Designing a minibinder against archaeal ribosomal RNA large subunit methyltransferase H

Target sequence: MISILSIGSNKMFKPQELEYLARINRFIRAEVVEIKEDKSQREEEVIRKEGMALLAKIKDKKFFALDPKGITLSTESFAQLIRGRNDLIFVIGGANGLSEDVKKRAEKIISLSAMTFTHEIARVLILEQIYRALTIQKGMKYHK

Starting binder: SAEEEELEEELDELFDGFRERFFEVVEKGASGGSSPETKQKVQRELTELSREYRASLAEARARH

Backbone model:
Amino acid sequence: MISILSIGSNKMFKPQELEYLARINRFIRAEVVEIKEDKSQREEEVIRKEGMALLAKIKDKKFFALDPKGITLSTESFAQLIRGRNDLIFVIGGANGLSEDVKKRAEKIISLSAMTFTHEIARVLILEQIYRALTIQKGMKYHK
Amino acid sequence: SAEEEELEEELDELFDGFRERFFEVVEKGASGGSSPETKQKVQRELTELSREYRASLAEARARH
């Protein structure tokens, strides 16, 4: 199962997100879990509370964190990263990014682009990378 | 039915067209640097692509 835990809603790209999920679900069970944005006025408090909410959902499970300063992976390297995994969790922060506590707990911190994007765009990017990885694996399974 | 197959194919093509254009914008933006101006331009272009995709979906479904 693949889970994408993301702070906030996806208003801009919701139809595209749903279509990605429909295609991915033909290969493996996949979902996006939305966690409510924190409304605190101080940025540092928003980051901390959102990180706590994410870790509460994750509990003791392993996960990958998406961060602009993470390791940039090619499509092939990303496919290798997820190959043979039964359960995958990807975590996307809100507008202010992920807390240090979340990043320290991550199995790996990865980046999908040299450019910093909004969380809505990051959700599309991770879904595209997952979809590409699965189609590579599917193609190999169908070749005889 | 044949009509349902034609709609499904059209929807797949629309989505694949969206994927191609989306990734082009992202890649061009990344090569142009991470200035606030580049980020805003990328955001506007991706927003417009989303609107085009939604309109195309609605149009295709209305025809079928």

Every structure and effect reported here rests on a computer model's assessment of the interface, not on measurement.

1. The first variant was F18→V + Y53→F. In the binder, F18 on helix 1 rested against target Q16, and Y53 on helix 2 against target P15 and Q16. The pair was predicted to weaken binding. V18 hardly reached Q16, whereas F53 kept the tyrosine's partners and added target E19. Lost bulk at 18 was a plausible cause, though the missing hydroxyl could also have mattered.

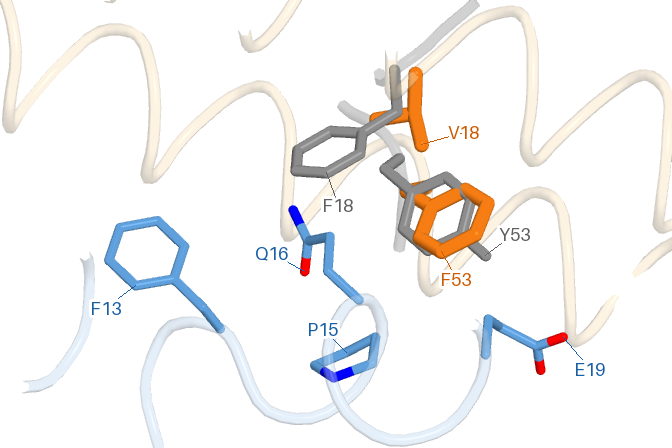
F18→V and Y53→F near target F13, P15, Q16 and E19, with old side chains gray, new ones orange and target residues blue. In every panel, a dashed line is a polar contact in that particular model; the text counts only contacts that most of the models share.

2. D16→E + V26→L changed two helix 1 residues, one salt-bridged to target R23 and the other lying against target F117 and L125. Computed binding went down. L26 kept the same neighbors, but E16 only grazed target R23 and Y131. The longer acid apparently kept the charge without the geometry for a salt bridge.

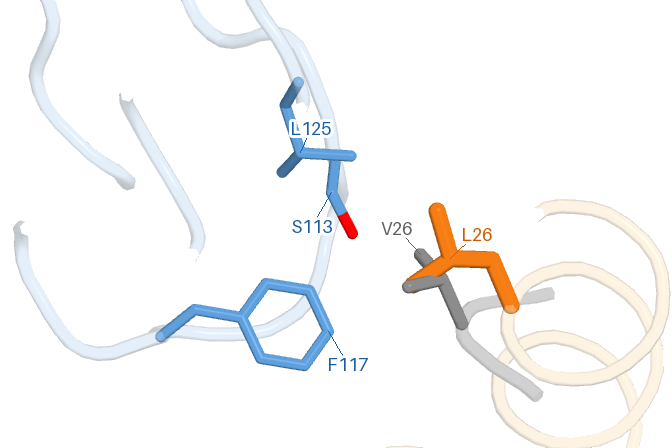
V26→L beside target S113, F117 and L125.

3. D16→K + V26→P altered the same salt bridge and hydrophobic contact. This was predicted to be very harmful, and the model could not place the binder reliably. Lysine would face the like charge of target R23, and proline, lacking a backbone NH, could disrupt helix 1. Either might have been enough.

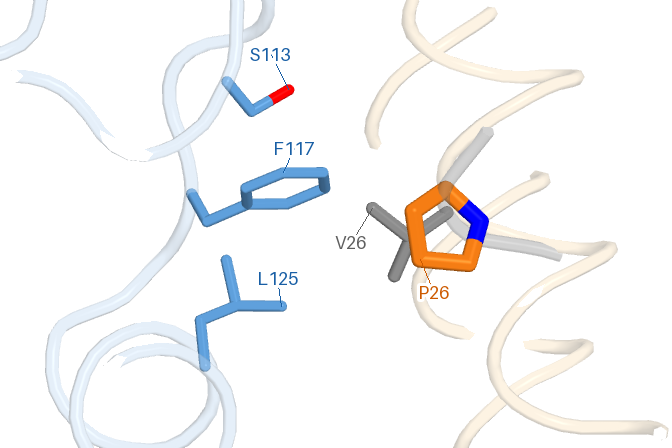
V26→P, superimposed on the parent's pose, near target S113, F117 and L125.

4. Next came R19→K + A30→I. Binder R19 lay against target Y20 and Y131 and formed a salt bridge with E128, despite the nearby positive charges of R23 and R132; binder A30 skimmed target S113 and M115. The variant came out far behind in the prediction. I30 remained marginal, while K19 kept Y20 but lost Y131 and E128. A positive charge alone probably could not replace arginine's reach and flat guanidinium group.

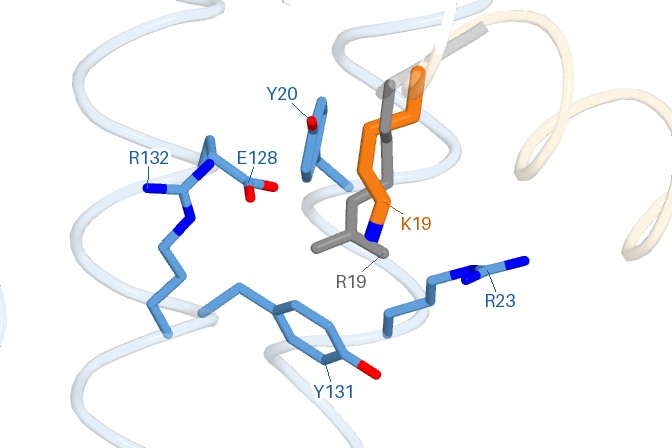
R19→K among target Y20, R23, E128, Y131 and R132.

5. L46→R + R54→L both fell on helix 2. Binder L46 touched target I121, while R54 hydrogen-bonded to the backbone of target K11 and M12 and leaned on P15. The swaps were predicted to diminish binding sharply, and no trustworthy pose emerged. A charge forced against isoleucine and the loss of backbone hydrogen bonds were both candidate explanations.

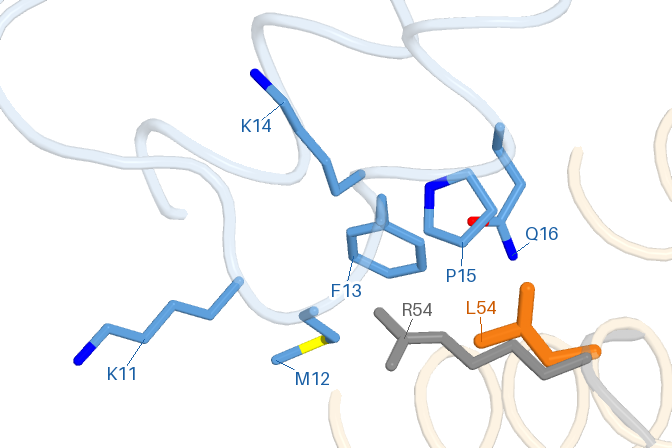
R54→L, overlaid on the parent's pose, beside target residues K11 through Q16.

6. Q43→L + R54→L paired the same arginine swap with a change to a helix 2 glutamine that brushed target T118 and I121. The combination was predicted to be harmless but no improvement, so the parent sequence stayed. L54 kept P15 without the hydrogen bonds, and L43 met target M12. This pointed to L46→R as the main problem in variant 5, although L43 might have offset a cost at 54.

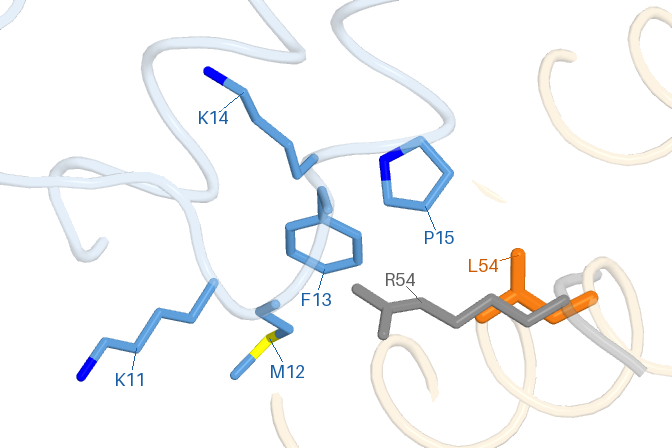
R54→L next to target K11, M12, F13, K14 and P15.

7. F15→V + Y53→H replaced an aromatic residue on each helix. Binder F15 spanned target Q16, E19, Y20 and R23, and Y53 covered target P15 and Q16. Computed binding fell steeply, leaving the binder's position uncertain. Both replacements were smaller and probably covered less of this target helix, but their effects could not be separated.

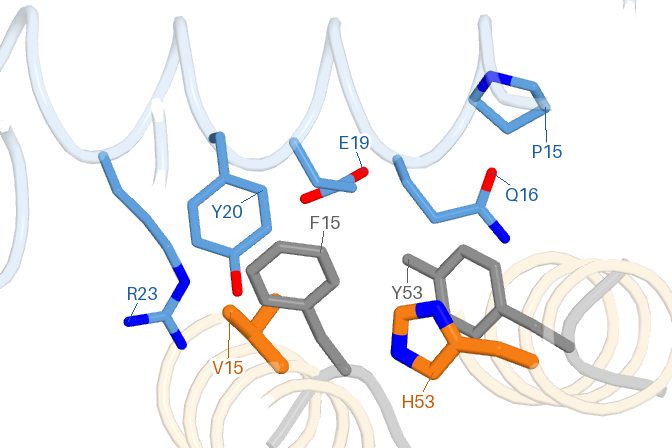
F15→V and Y53→H with target P15, Q16, E19, Y20 and R23.

8. In R19→Y + Q43→E, the swaps affected the binder arginine paired with target E128 and the glutamine at the edge of target T118 and I121. They were predicted to weaken binding greatly, and the model found no dependable arrangement. Tyrosine could not form the salt bridge, which fitted the lysine result, though a new acid near I121 might also have hurt.

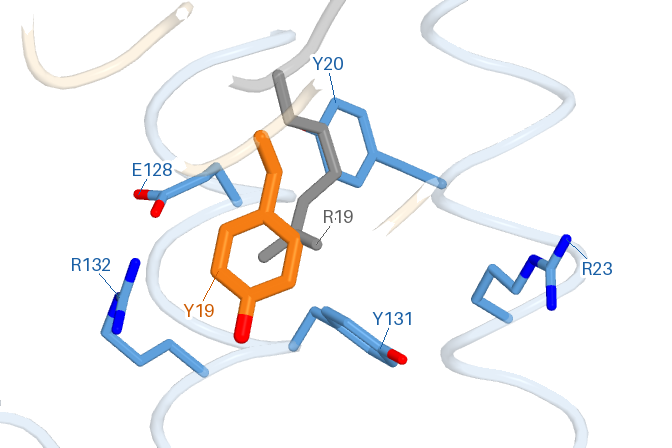
R19→Y amid target Y20, R23, E128, Y131 and R132.

9. K39→L + L46→D changed a helix 2 lysine that just reached target T116 and the leucine against target I121. The prediction put this variant far behind, without a reliable pose. Both charges tried at 46 had now accompanied large losses, suggesting that the position needed a nonpolar side chain, though neither was tested alone.

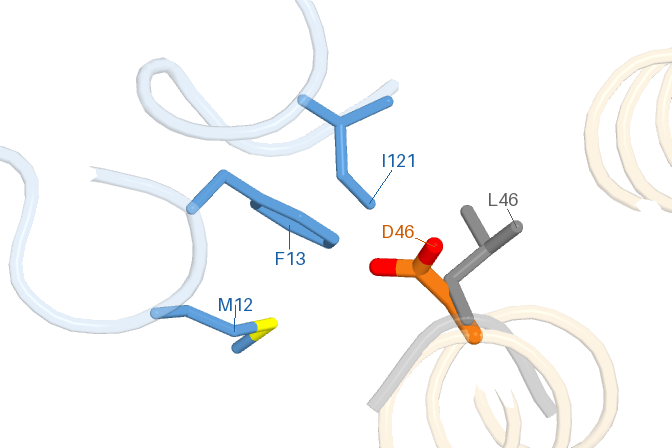
L46→D, mapped onto the parent's pose, near target M12, F13 and I121.

10. F18→W + S34→P involved the binder ring resting on target Q16 and a serine in the binder's connecting loop that had no consistent target contact. The pair was predicted to strengthen binding and became the parent sequence. W18 kept Q16 and extended to target Y20 and V124, while P34 stayed clear of the target. The larger indole offered the likelier explanation, in keeping with the valine result, but proline might have helped by stiffening the loop.

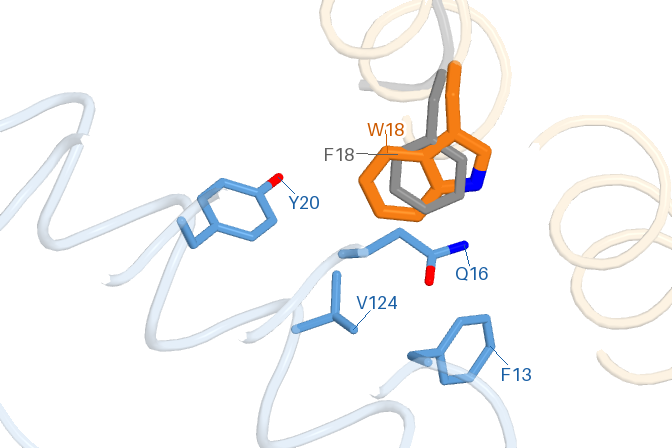
F18→W with target F13, Q16, Y20 and V124.

11. W18→E + Y53→F replaced the new tryptophan, which touched target Q16, Y20 and V124, and the tyrosine, now resting only on Q16. Computed binding dropped a long way. E18 hydrogen-bonded to Q16 but lost Y20 and V124, and binder D16 lost its salt bridge to target R23. F53 touched target P15, Q16 and E19. A polar bond seemed a poor substitute for aromatic packing at 18, although Y53→F was shared with variant 1 and could have contributed both times.

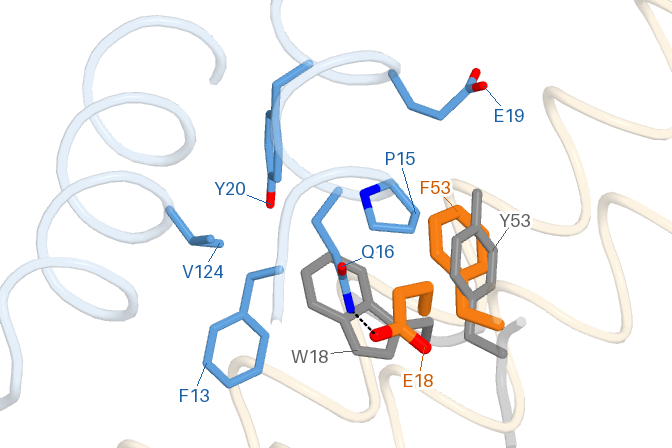
W18→E and Y53→F near target F13, P15, Q16, E19, Y20 and V124.

12. F23→M + V26→I lay toward the end of helix 1. In the parent sequence, F23 contacted target V124, L125 and E128, while V26 now only skirted target F117 and L125. These swaps were predicted to boost binding, and both were carried forward. M23 kept L125 and E128, and I26 settled against target M115 and L125. Binder W18 and L46 also gained target F13, though a few other contacts were lost. Flexible methionine and slightly larger isoleucine may together have seated the helices better.

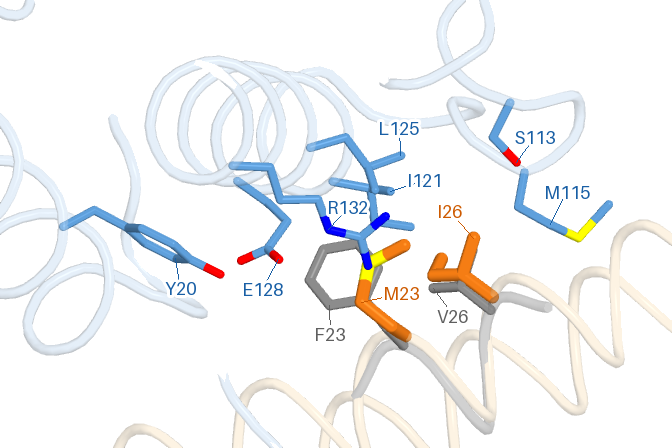
F23→M and V26→I among target Y20, S113, M115, I121, L125, E128 and R132.

13. S50→T + Y53→L altered neighboring turns of helix 2. Binder S50 touched target F13 and hydrogen-bonded to target Q16 and the M12 backbone, while Y53 rested on Q16. The change was predicted to be strongly harmful. T50 kept F13 and made a backbone hydrogen bond with Q16, but lost the bond to M12; L53 still touched Q16. Threonine's extra methyl may have misaligned the hydroxyl, and leucine lacked the ring's broad face.

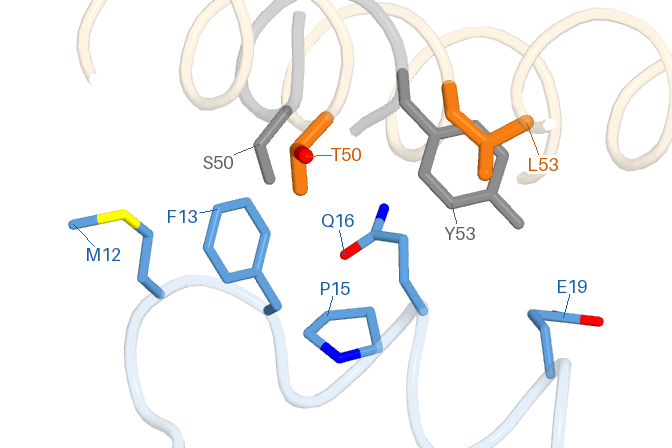
S50→T and Y53→L beside target M12, F13, P15, Q16 and E19.

14. F15→L + A30→P changed the binder ring lying across target Q16, E19, Y20 and R23, and the alanine bordering target S113 and M115. The variant came out behind in the prediction. L15 kept the same partners and P30 remained peripheral, but binder W18 and R19 both lost target Y20, even as binder P34 gained target M115 and F117. The smaller side chain or the proline may have shifted helix 1.

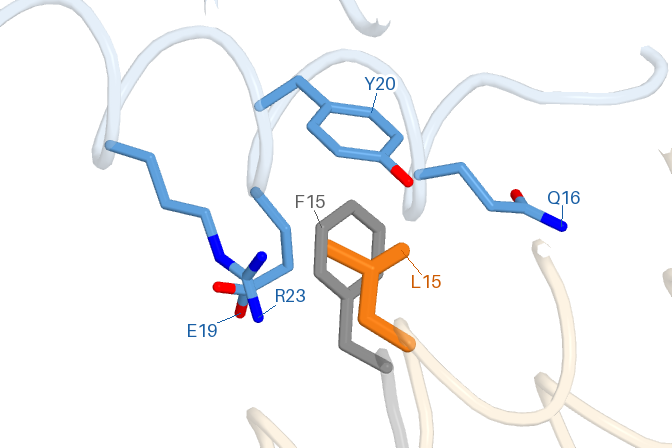
F15→L against target Q16, E19, Y20 and R23.

15. Y53→T + L57→I concerned the far end of helix 2, where the tyrosine lay on target Q16 and the leucine grazed target P15. Computed binding went down sharply. T53 scarcely met Q16, and I57 had no consistent partner. Short, β-branched threonine probably covered too little surface, and both replacements suit a helix less well than leucine does.

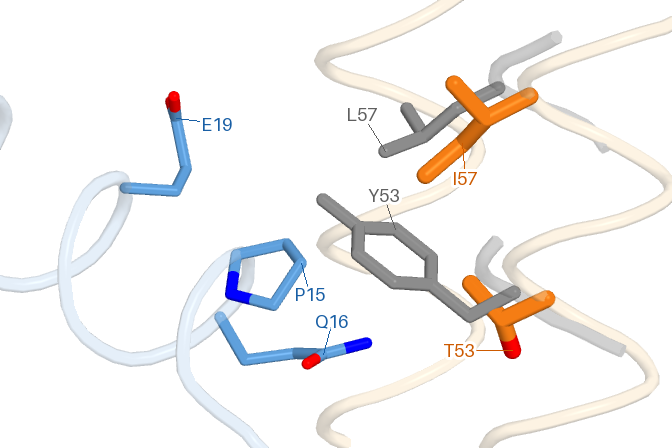
Y53→T and L57→I near target P15, Q16 and E19.

16. K39→G + V42→L replaced two helix 2 residues that both leaned on target F117. The pair was predicted to diminish binding. L42 kept that contact, whereas G39 lost it and only brushed target M115. Glycine removed the lysine's aliphatic stem and may have loosened the helix, although a poorer fit for leucine remained possible.

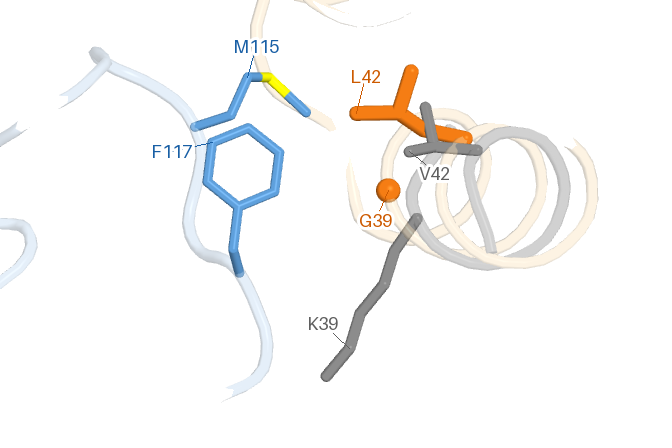
K39→G and V42→L beside target M115 and F117.

17. R19→Q + F22→Y changed the binder arginine that engaged target Y20, Y131 and E128, and the helix 1 phenylalanine set against target F13, V124 and L125. This was predicted to weaken binding substantially. Q19 hydrogen-bonded to Y20 and E128 but lost the salt bridge and Y131, while Y22 lost F13. Neutral hydrogen bonds apparently could not replace the arginine, and the added hydroxyl may have suited the nonpolar patch poorly.

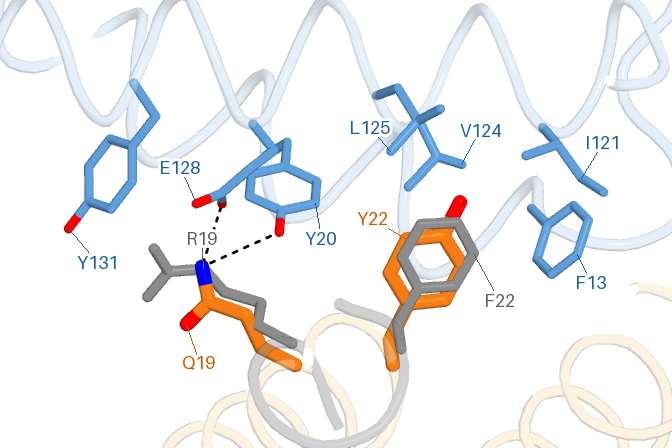
R19→Q and F22→Y among target F13, Y20, I121, V124, L125, E128 and Y131.

The best design was variant 12, carrying F18→W + F23→M + V26→I + S34→P. It came out far ahead of the start in predicted binding, with a confidently modelled interface.

Final binder: SAEEEELEEELDELFDGWRERFMEVIEKGASGGPSPETKQKVQRELTELSREYRASLAEARARH

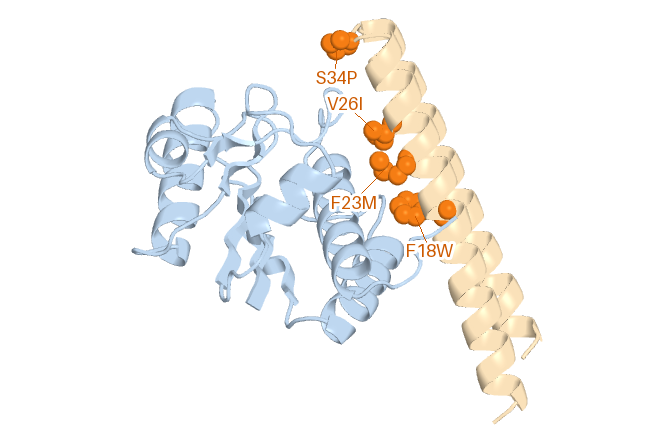
The final complex, with the target pale blue, the binder pale orange and side chains that differ from the start as orange spheres.

The predictions favored broad nonpolar coverage of the target, though paired swaps left each position's share uncertain. On binder helix 1, that meant F15 across target Q16, E19, Y20 and R23, a large aromatic at 18 reaching target F13, Y20 and V124, and F22, M23 and I26 around target L125. On helix 2, it meant K39 and V42 against target F117, a hydrophobic residue at 46 against target F13 and I121, and tyrosine at 53 over target Q16.

The favored polar contacts were specific: binder R19 with target E128, binder D12 and D16 with target R23, and a small hydroxyl at binder 50 bonding to target Q16 and the M12 backbone. Binder R54's hydrogen bonds appeared more negotiable. The predictions argued against shrinking the aromatics at 15, 18 and 53, putting a charge at 46, introducing proline or glycine into the helices, and assuming that D16→E, R19→K or S50→T would be conservative.